# Side-chain choices in a minibinder for a CRAL-TRIO domain protein

The site on this CRAL-TRIO domain-containing protein from Rhizochromulina marina posed a problem of mixed chemistry: a binder had to cover leucines and aromatic rings while accommodating the polar side chains among them. All structures and binding outcomes here were computed, and none was measured in an assay.

Target sequence: MHWLLRDCHGRAVLVFNPHCLDQAQCSVARYQHMGMYLMEQATNCPEVQRRGVALIFDCRQMPLSLLYQFTLEDVQRGTRMWQGAFPCRVRQIYILGLSRATGNIVRSTLFFFTSSKMRSRVVMVPTPEALAALLGEDFLPTVLGGQLKDFDWERQMQEHIRDGKPLI

Starting binder, 70 residues with three helices: MIERLKKLFEEIENDKEFLRYLVDQKIEDDDDDDREDYDDDELEEMVEELREFFRAWAEAFFEALEKALR

Predicted complex (target, then binder):
Amino acid sequence: MHWLLRDCHGRAVLVFNPHCLDQAQCSVARYQHMGMYLMEQATNCPEVQRRGVALIFDCRQMPLSLLYQFTLEDVQRGTRMWQGAFPCRVRQIYILGLSRATGNIVRSTLFFFTSSKMRSRVVMVPTPEALAALLGEDFLPTVLGGQLKDFDWERQMQEHIRDGKPLI
Amino acid sequence: MIERLKKLFEEIENDKEFLRYLVDQKIEDDDDDDREDYDDDELEEMVEELREFFRAWAEAFFEALEKALR
């Protein structure tokens, strides 16, 4: 599931967990649209508009079979979203848990589907501990290598839906 | 399963409208260029160059993927 957090730089952090696609819980289209919704919610914060957004793709449990769930339409939609549909500035893209070899393949794949500016913002991160060192240990939950206690995304989302509380 | 992914890559390679979109994106990446600086023949040549590069890269991609699945 997607999460919305903050980091030590004052940025909003959008966490993508692609393994939910493997469980047939979510179509690629719904996965993409949920990510855009959270991005839009992040822009409600003026500090985020100034500081920007960081993205985390948690690929640690991503089976290669996920690649087979994408259609041409999904690829086209994703590419167009990345090219100009984001309502905020993406400062960094962290890809967690790919080997160096697989990571190099992913980076070369991005050449076709993202701008050179966006590609320069991609950082391959091998471990959650390295990720937390970059984004602030007090700002990330333990599953992402940090020390943030009491993070409960489901409760946070329910308070947003029920009470109109801002997600960030 | 790999054949389905190869079919997807073939669909991307053969979608001229999408490849043109990707070419437009790369022109916008270059601060010194403007879409209006190119005539239709030049844009078509850029689309074909991108197709050829994608095909070559796709061959390397699937070679690496098949090796990883052994």

Each mutant was built from the current lead, initially the starting binder, and compared with it. Replacements always refer to the binder.

## 1. p.Ile2Glu/p.Ile12Ala/p.Asp15Gly/p.Trp57Tyr

In helix 1, Ile2 grazed target Tyr68 and Ile12 met target Leu72. Loop residue Asp15 hydrogen-bonded to target Gln76, while Trp57 in helix 3 covered target Ser108, Thr109 and Phe112. The set appeared highly unfavorable to predicted binding. No reliable pose emerged, perhaps because several separate contacts were weakened together.

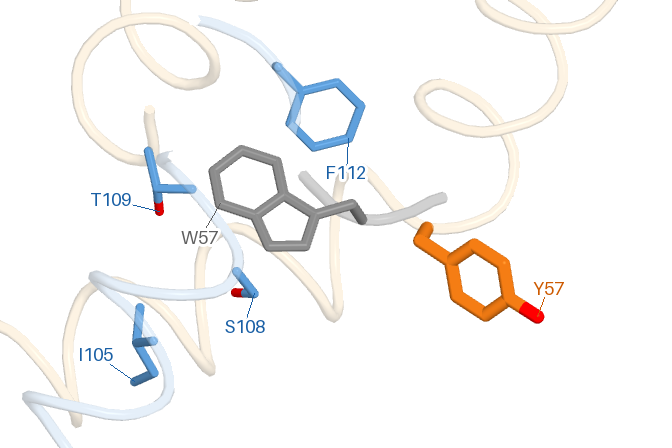
Binder p.Trp57Tyr overlaid on the earlier pose near Ser108, Thr109 and Phe112, with the old side chain gray, the new orange and target residues blue. Only one of the repeated predictions is pictured each time, with dashes for its possible hydrogen bonds; the text follows the consensus of the predictions, so the two can differ.

## 2. p.Tyr21Glu

Tyr21 in helix 2 lay against target Thr79, Arg80 and Gln83. With glutamate in place, predicted binding stayed about level. A salt bridge to Arg80 probably offset the lost ring packing. The replacement was not kept.

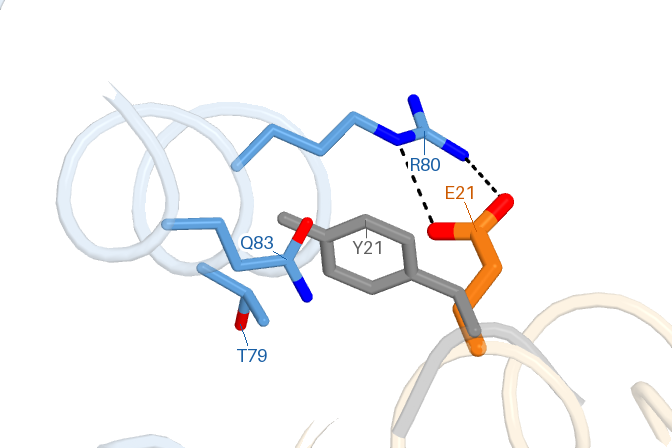
Binder p.Tyr21Glu beside target Thr79, Arg80 and Gln83.

## 3. p.Leu5Glu/p.Phe53Ile

Leu5 in helix 1 contacted target Leu67 and Tyr68; Phe53 in helix 3 met target Phe111 and Phe112. Once both were replaced, expected affinity was much lower. The binder could not be placed with confidence. Burying a carboxylate at position 5 was a plausible cost, though neither replacement was isolated.

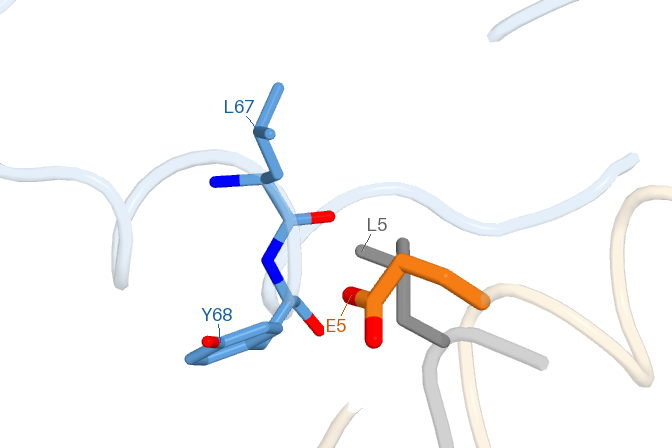
Binder p.Leu5Glu beside target Leu67 and Tyr68.

## 4. p.Glu28Arg

Glu28 in helix 2 had no persistent target contact. The mutant was predicted to bind about as well as the current lead, and was set aside. Arginine found no steady partner either, which likely explained the indifference to charge reversal.

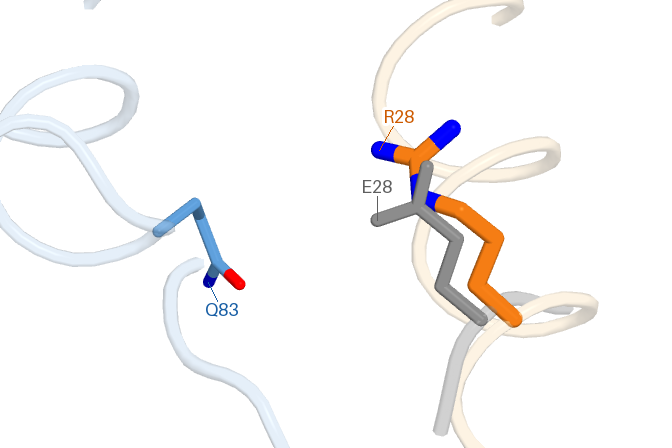
Binder p.Glu28Arg with target Gln83.

## 5. p.Leu8Ile/p.Tyr21Asn

Leu8 in helix 1 nestled among target Phe70, Thr71, Leu72 and Val75, and Tyr21 covered target Thr79, Arg80 and Gln83. The pair proved very unfavorable to modelled binding, leaving no dependable pose. Isoleucine's branching may have fitted poorly, while asparagine offered neither tyrosine's ring nor glutamate's compensating charge.

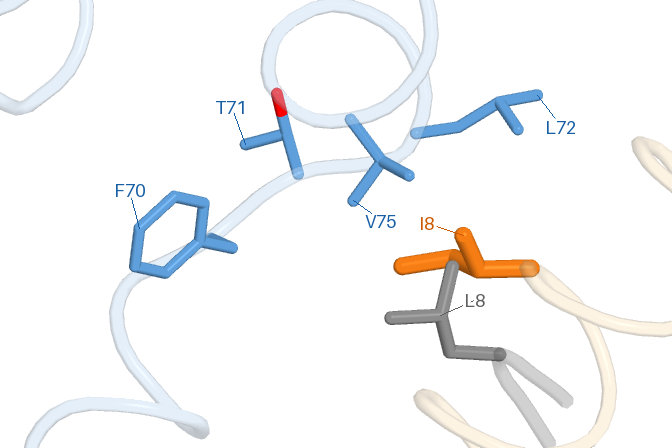
Binder p.Leu8Ile beside target Phe70, Thr71, Leu72 and Val75.

## 6. p.Ile12Asn/p.Asp29Leu

Ile12 touched target Leu72, and Asp29 in helix 2 lay by target Ser115 and hydrogen-bonded to the Ser116 backbone. With these replacements, predicted binding fell sharply. No convincing complex formed, possibly because a hydrophobic contact turned polar and a polar one hydrophobic.

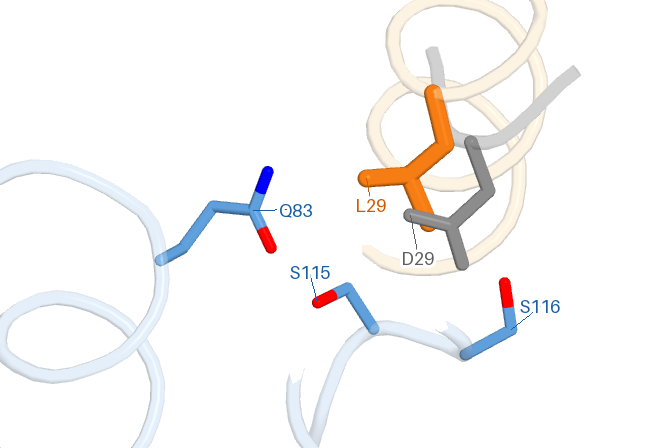
Binder p.Asp29Leu overlaid on the earlier pose near target Gln83, Ser115 and Ser116.

## 7. p.Met1Gly

Met1, at the amino terminus, rested on target Tyr68. Once glycine was in the sequence, predicted affinity was higher, and this mutant became the current lead. Glycine only brushed Tyr68, so the contacts did not explain the gain.

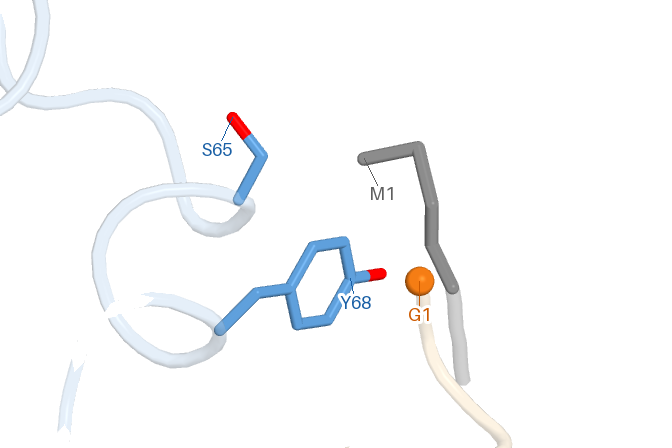
Binder p.Met1Gly near target Ser65 and Tyr68.

## 8. p.Gln25Asn/p.Phe54Ala

Gln25 in helix 2 met target Gln83, and Phe54 in helix 3 met target Phe112. The mutant was a stronger predicted binder and became the current lead. Both smaller residues kept their partners. Binder Ile12 and Leu19 now reached Phe112, and Leu8 gained target Val75, although Asp29 lost its hydrogen bonds to target Ser116 and Tyr21 left Gln83. Removing the ring may have let the helices settle around Phe112, but neither replacement was tested alone.

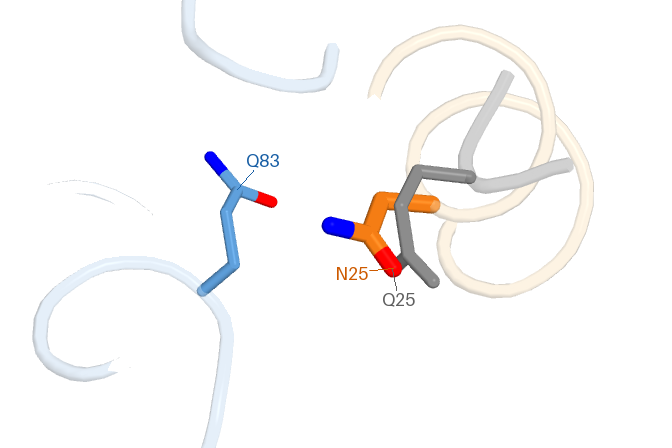
Binder p.Gln25Asn beside target Gln83.

## 9. p.Leu5Asn/p.Leu65Lys

Leu5 contacted target Leu67 and Tyr68, while Leu65 in helix 3 contacted target Leu64. In the current lead, these replacements seemed strongly unfavorable to predicted binding. No credible pose remained; both put polar groups against a hydrophobic patch, a likely mismatch.

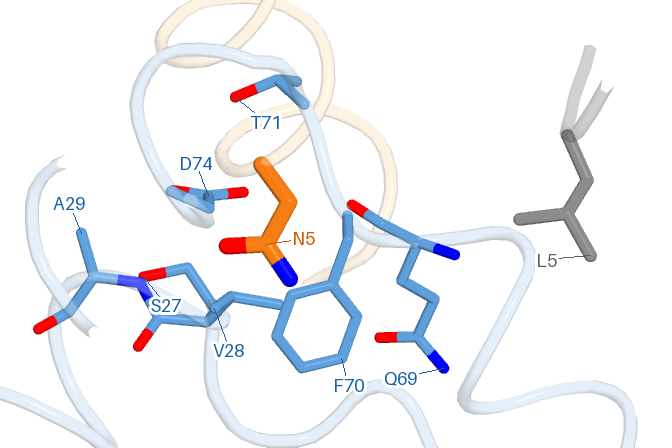
Binder p.Leu5Asn overlaid on the earlier pose, with target residues including Gln69, Phe70 and Thr71.

## 10. p.Leu19Trp/p.Leu65Lys

Leu19 in helix 2 touched target Phe112, and Leu65 touched target Leu64. With both replaced, computed binding dropped steeply. The pose was again uncertain. Lysine at position 65 was a recurring suspect, but tryptophan could also have crowded Phe112.

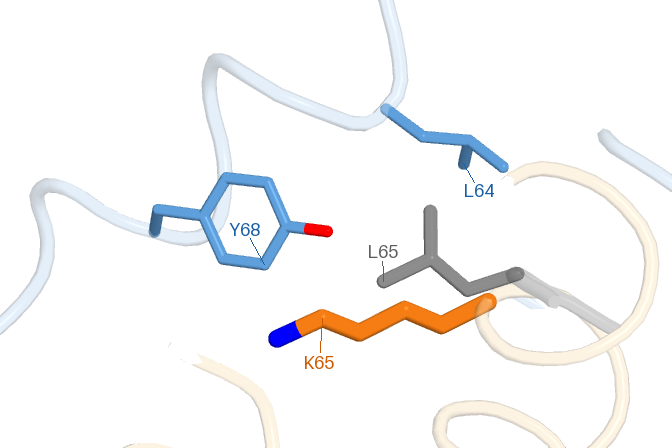
Binder p.Leu65Lys near target Leu64 and Tyr68.

## 11. p.Arg4Glu/p.Asp30Glu/p.Ala60Met/p.Leu65Phe

Arg4 in helix 1 hydrogen-bonded to the target Tyr68 backbone, and Asp30 in helix 2 to target Ser116. In helix 3, Ala60 grazed target Ile105 and Leu65 met target Leu64. After these replacements, expected affinity was essentially unchanged, and the current lead stood. Both hydrogen bonds disappeared, but Met60 packed against Ile105 and Phe65 against Leu64 and Tyr68. Added hydrophobic contact may have balanced the polar losses.

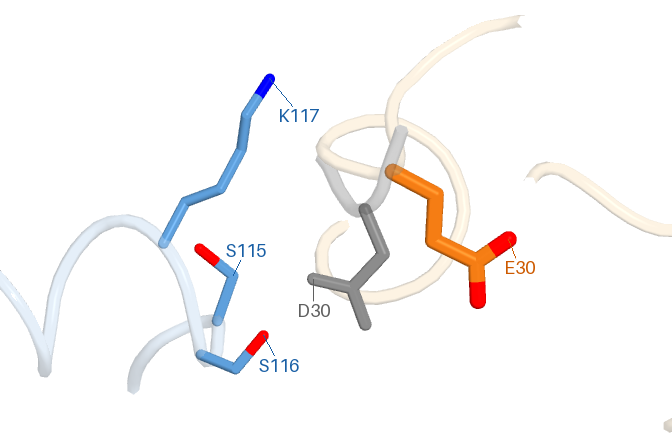
Binder p.Asp30Glu near target Ser115, Ser116 and Lys117.

## 12. p.Glu11Asp/p.Phe53Pro

Glu11 in helix 1 skimmed target Leu72; Phe53 lay against target Ser108, Phe111 and Phe112. This mutant was a weaker predicted binder. Asp11 kept its marginal contact, whereas Pro53 only grazed Phe112, and binder Leu69 left target Leu64. Proline, lacking a backbone NH, may have distorted helix 3.

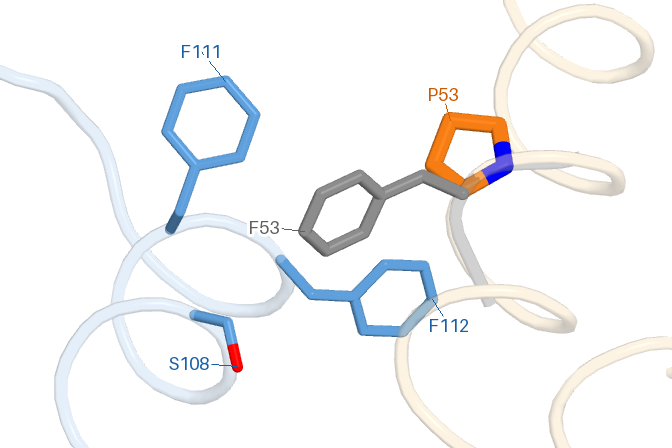
Binder p.Phe53Pro near target Ser108, Phe111 and Phe112.

## 13. p.Leu22Ala/p.Phe53Leu/p.Ala64Gln/p.Leu69Lys

Leu22 in helix 2 contacted target Phe112 and Phe113. Along helix 3, Phe53 met target Ser108, Phe111 and Phe112, Ala64 met target Ile105, and Leu69 met target Leu64. The combination looked very unfavorable to predicted binding and gave no trustworthy pose. A cavity at position 22 or crowding at 64 could have contributed.

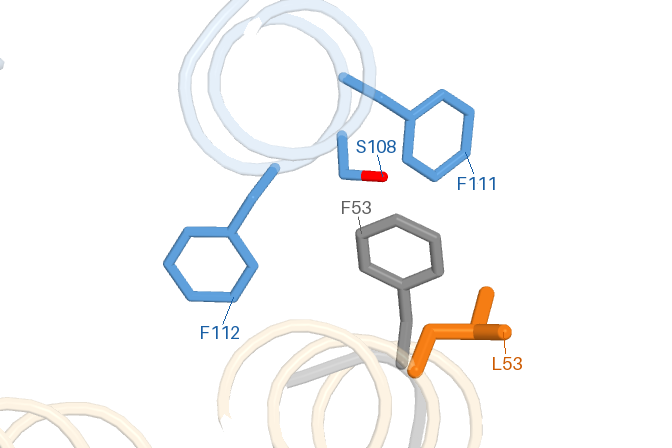
Binder p.Phe53Leu overlaid on the earlier pose near target Ser108, Phe111 and Phe112.

## 14. p.Leu22Met/p.Phe53His/p.Trp57Tyr/p.Phe61Leu

Leu22, Phe53 and Trp57 surrounded target Phe112, with Trp57 also reaching target Phe113 and hydrogen-bonding to Thr109. Phe61 in helix 3 bridged target Leu67 and Ile105. With all four replaced, modelled binding fell greatly. Met22 kept its partners and Tyr57 still bonded to Thr109, but Tyr57 and binder Phe18 lost Phe113. His53 retained only Phe112, and Leu61 merely brushed Ile105 and Thr109. Hydrogen bonding apparently could not make up for thinner packing.

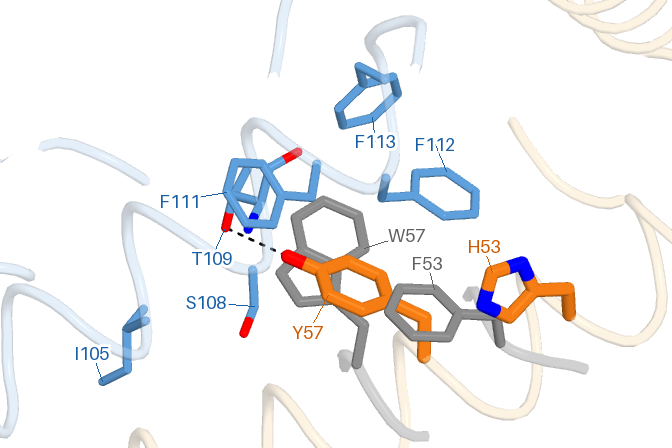
Binder p.Trp57Tyr/p.Phe53His near target Ser108, Thr109, Phe111, Phe112 and Phe113.

## 15. p.Tyr21Glu/p.Lys26Gln/p.Asp31Glu/p.Leu69Glu

Tyr21 covered target Thr79 and Arg80. Lys26 in helix 2 hydrogen-bonded to the target backbone at Phe111, Phe112 and Thr114, near the like-charged Arg119. Loop residue Asp31 grazed target Lys117, and Leu69 met target Leu64. Once these were replaced, predicted affinity was lower. Glu21 paired with Arg80 and Glu69 bonded to target Tyr68, but Gln26 only rested on target Ser115, Glu31 had no steady partner, and binder Asp30 lost its bond to Ser116. The lost hydrogen bonds and leucine contact probably outweighed the gains.

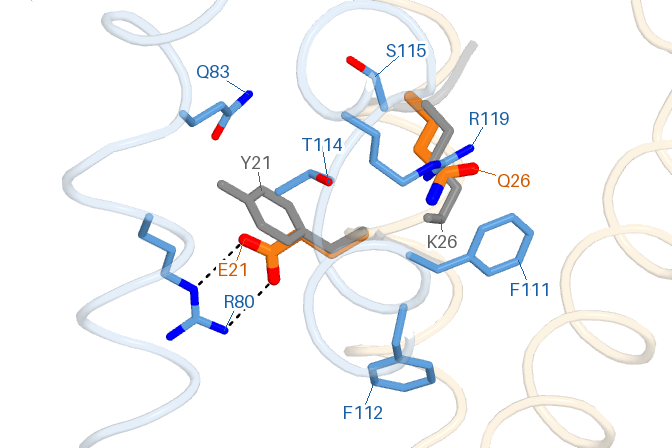
Binder p.Lys26Gln/p.Tyr21Glu with target residues including Arg80, Phe112, Ser115 and Arg119.

## 16. p.Phe18Asp/p.Ala60Pro/p.Phe61Tyr/p.Leu69Ala

Phe18 in helix 2 sat among target Val75, Gln76, Thr79 and Phe113. Ala60 grazed target Ile105, Phe61 met target Leu67 and Ile105, and Leu69 met target Leu64. The mutant was a far weaker predicted binder, without a well-defined pose. A buried aspartate and a proline within a helix were both plausible causes.

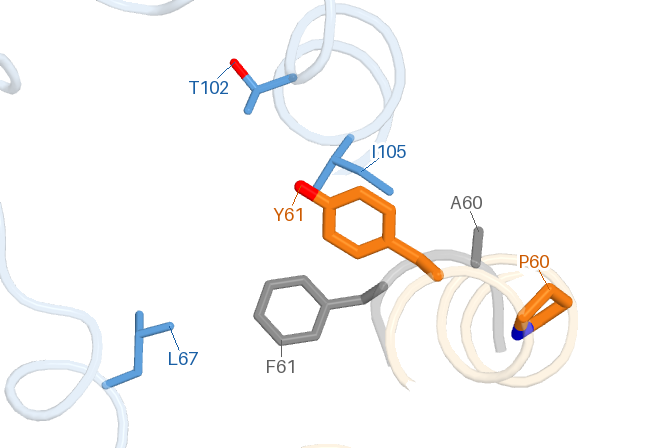
Binder p.Phe61Tyr/p.Ala60Pro overlaid on the earlier pose near target Leu67, Thr102 and Ile105.

## 17. p.Leu50Lys/p.Phe53Glu/p.Ala60Ile/p.Lys67Ala

In helix 3, Leu50 touched target Phe112, Phe53 met target Ser108, Phe111 and Phe112, Ala60 grazed target Ile105, and Lys67 had no steady partner. This set appeared favorable to predicted binding and was carried forward. Lys50 hydrogen-bonded to the Phe112 backbone, which binder Lys26 released. Lys50 and Glu53 both packed against Phe112, Ile60 reached Ser108, and Ala67 stayed clear of the target. Elsewhere, binder Asp29, Ala64 and Leu65 gained target Gln83, Asn104 and Ile105, respectively. Lys50 and Glu53, a turn apart, may also have stabilized their helix, but no replacement was isolated.

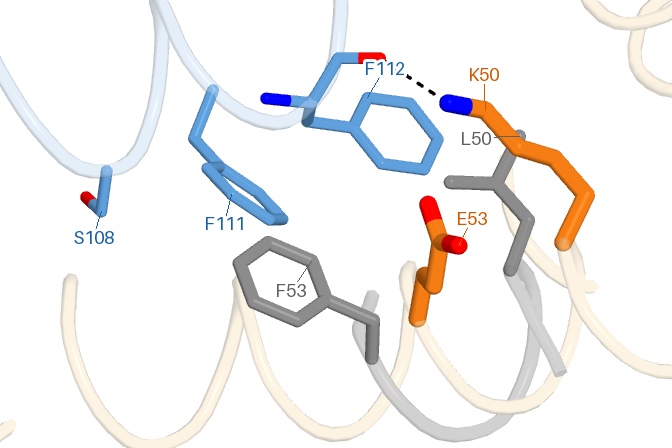
Binder p.Phe53Glu/p.Leu50Lys near target Ser108, Phe111 and Phe112.

## What the predictions favored

The best design was mutant 17, which also carried the replacements from mutants 7 and 8. Its predicted binding far exceeded that of the starting binder, with a confidently modelled interface.

Final sequence: GIERLKKLFEEIENDKEFLRYLVDNKIEDDDDDDREDYDDDELEEMVEEKREEARAWAEIFFEALEAALR

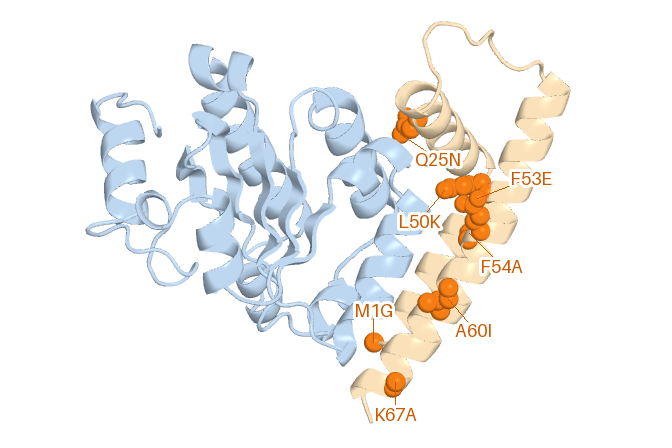
The final complex, with the target pale blue, the binder pale orange and side chains differing from the start as orange spheres.

The predictions favored a hydrophobic face spanning all three binder helices. Leu5 and Leu8 covered the target from Leu67 to Val75; Ile12, Phe18, Leu22 and Trp57 gathered around target Phe112 and Phe113; and Phe61 and Leu65 met target Leu64, Leu67 and Ile105. Large nonpolar side chains seemed to suit these positions, although the evidence came from combined replacements.

Bulk was not needed everywhere. Glycine was favored at binder position 1, alanine fitted at 54, and position 53 did not require a ring. Polar groups suited the margins, where binder Asp15, Asp29, Asp30 and Lys50 hydrogen-bonded to the target, and position 21 accepted tyrosine or glutamate opposite target Arg80.

The choices to avoid, each seen only alongside other replacements in weaker predicted binders, were polar residues at binder positions 5, 12, 18 and 65, tyrosine in place of Trp57, and proline within helix 3.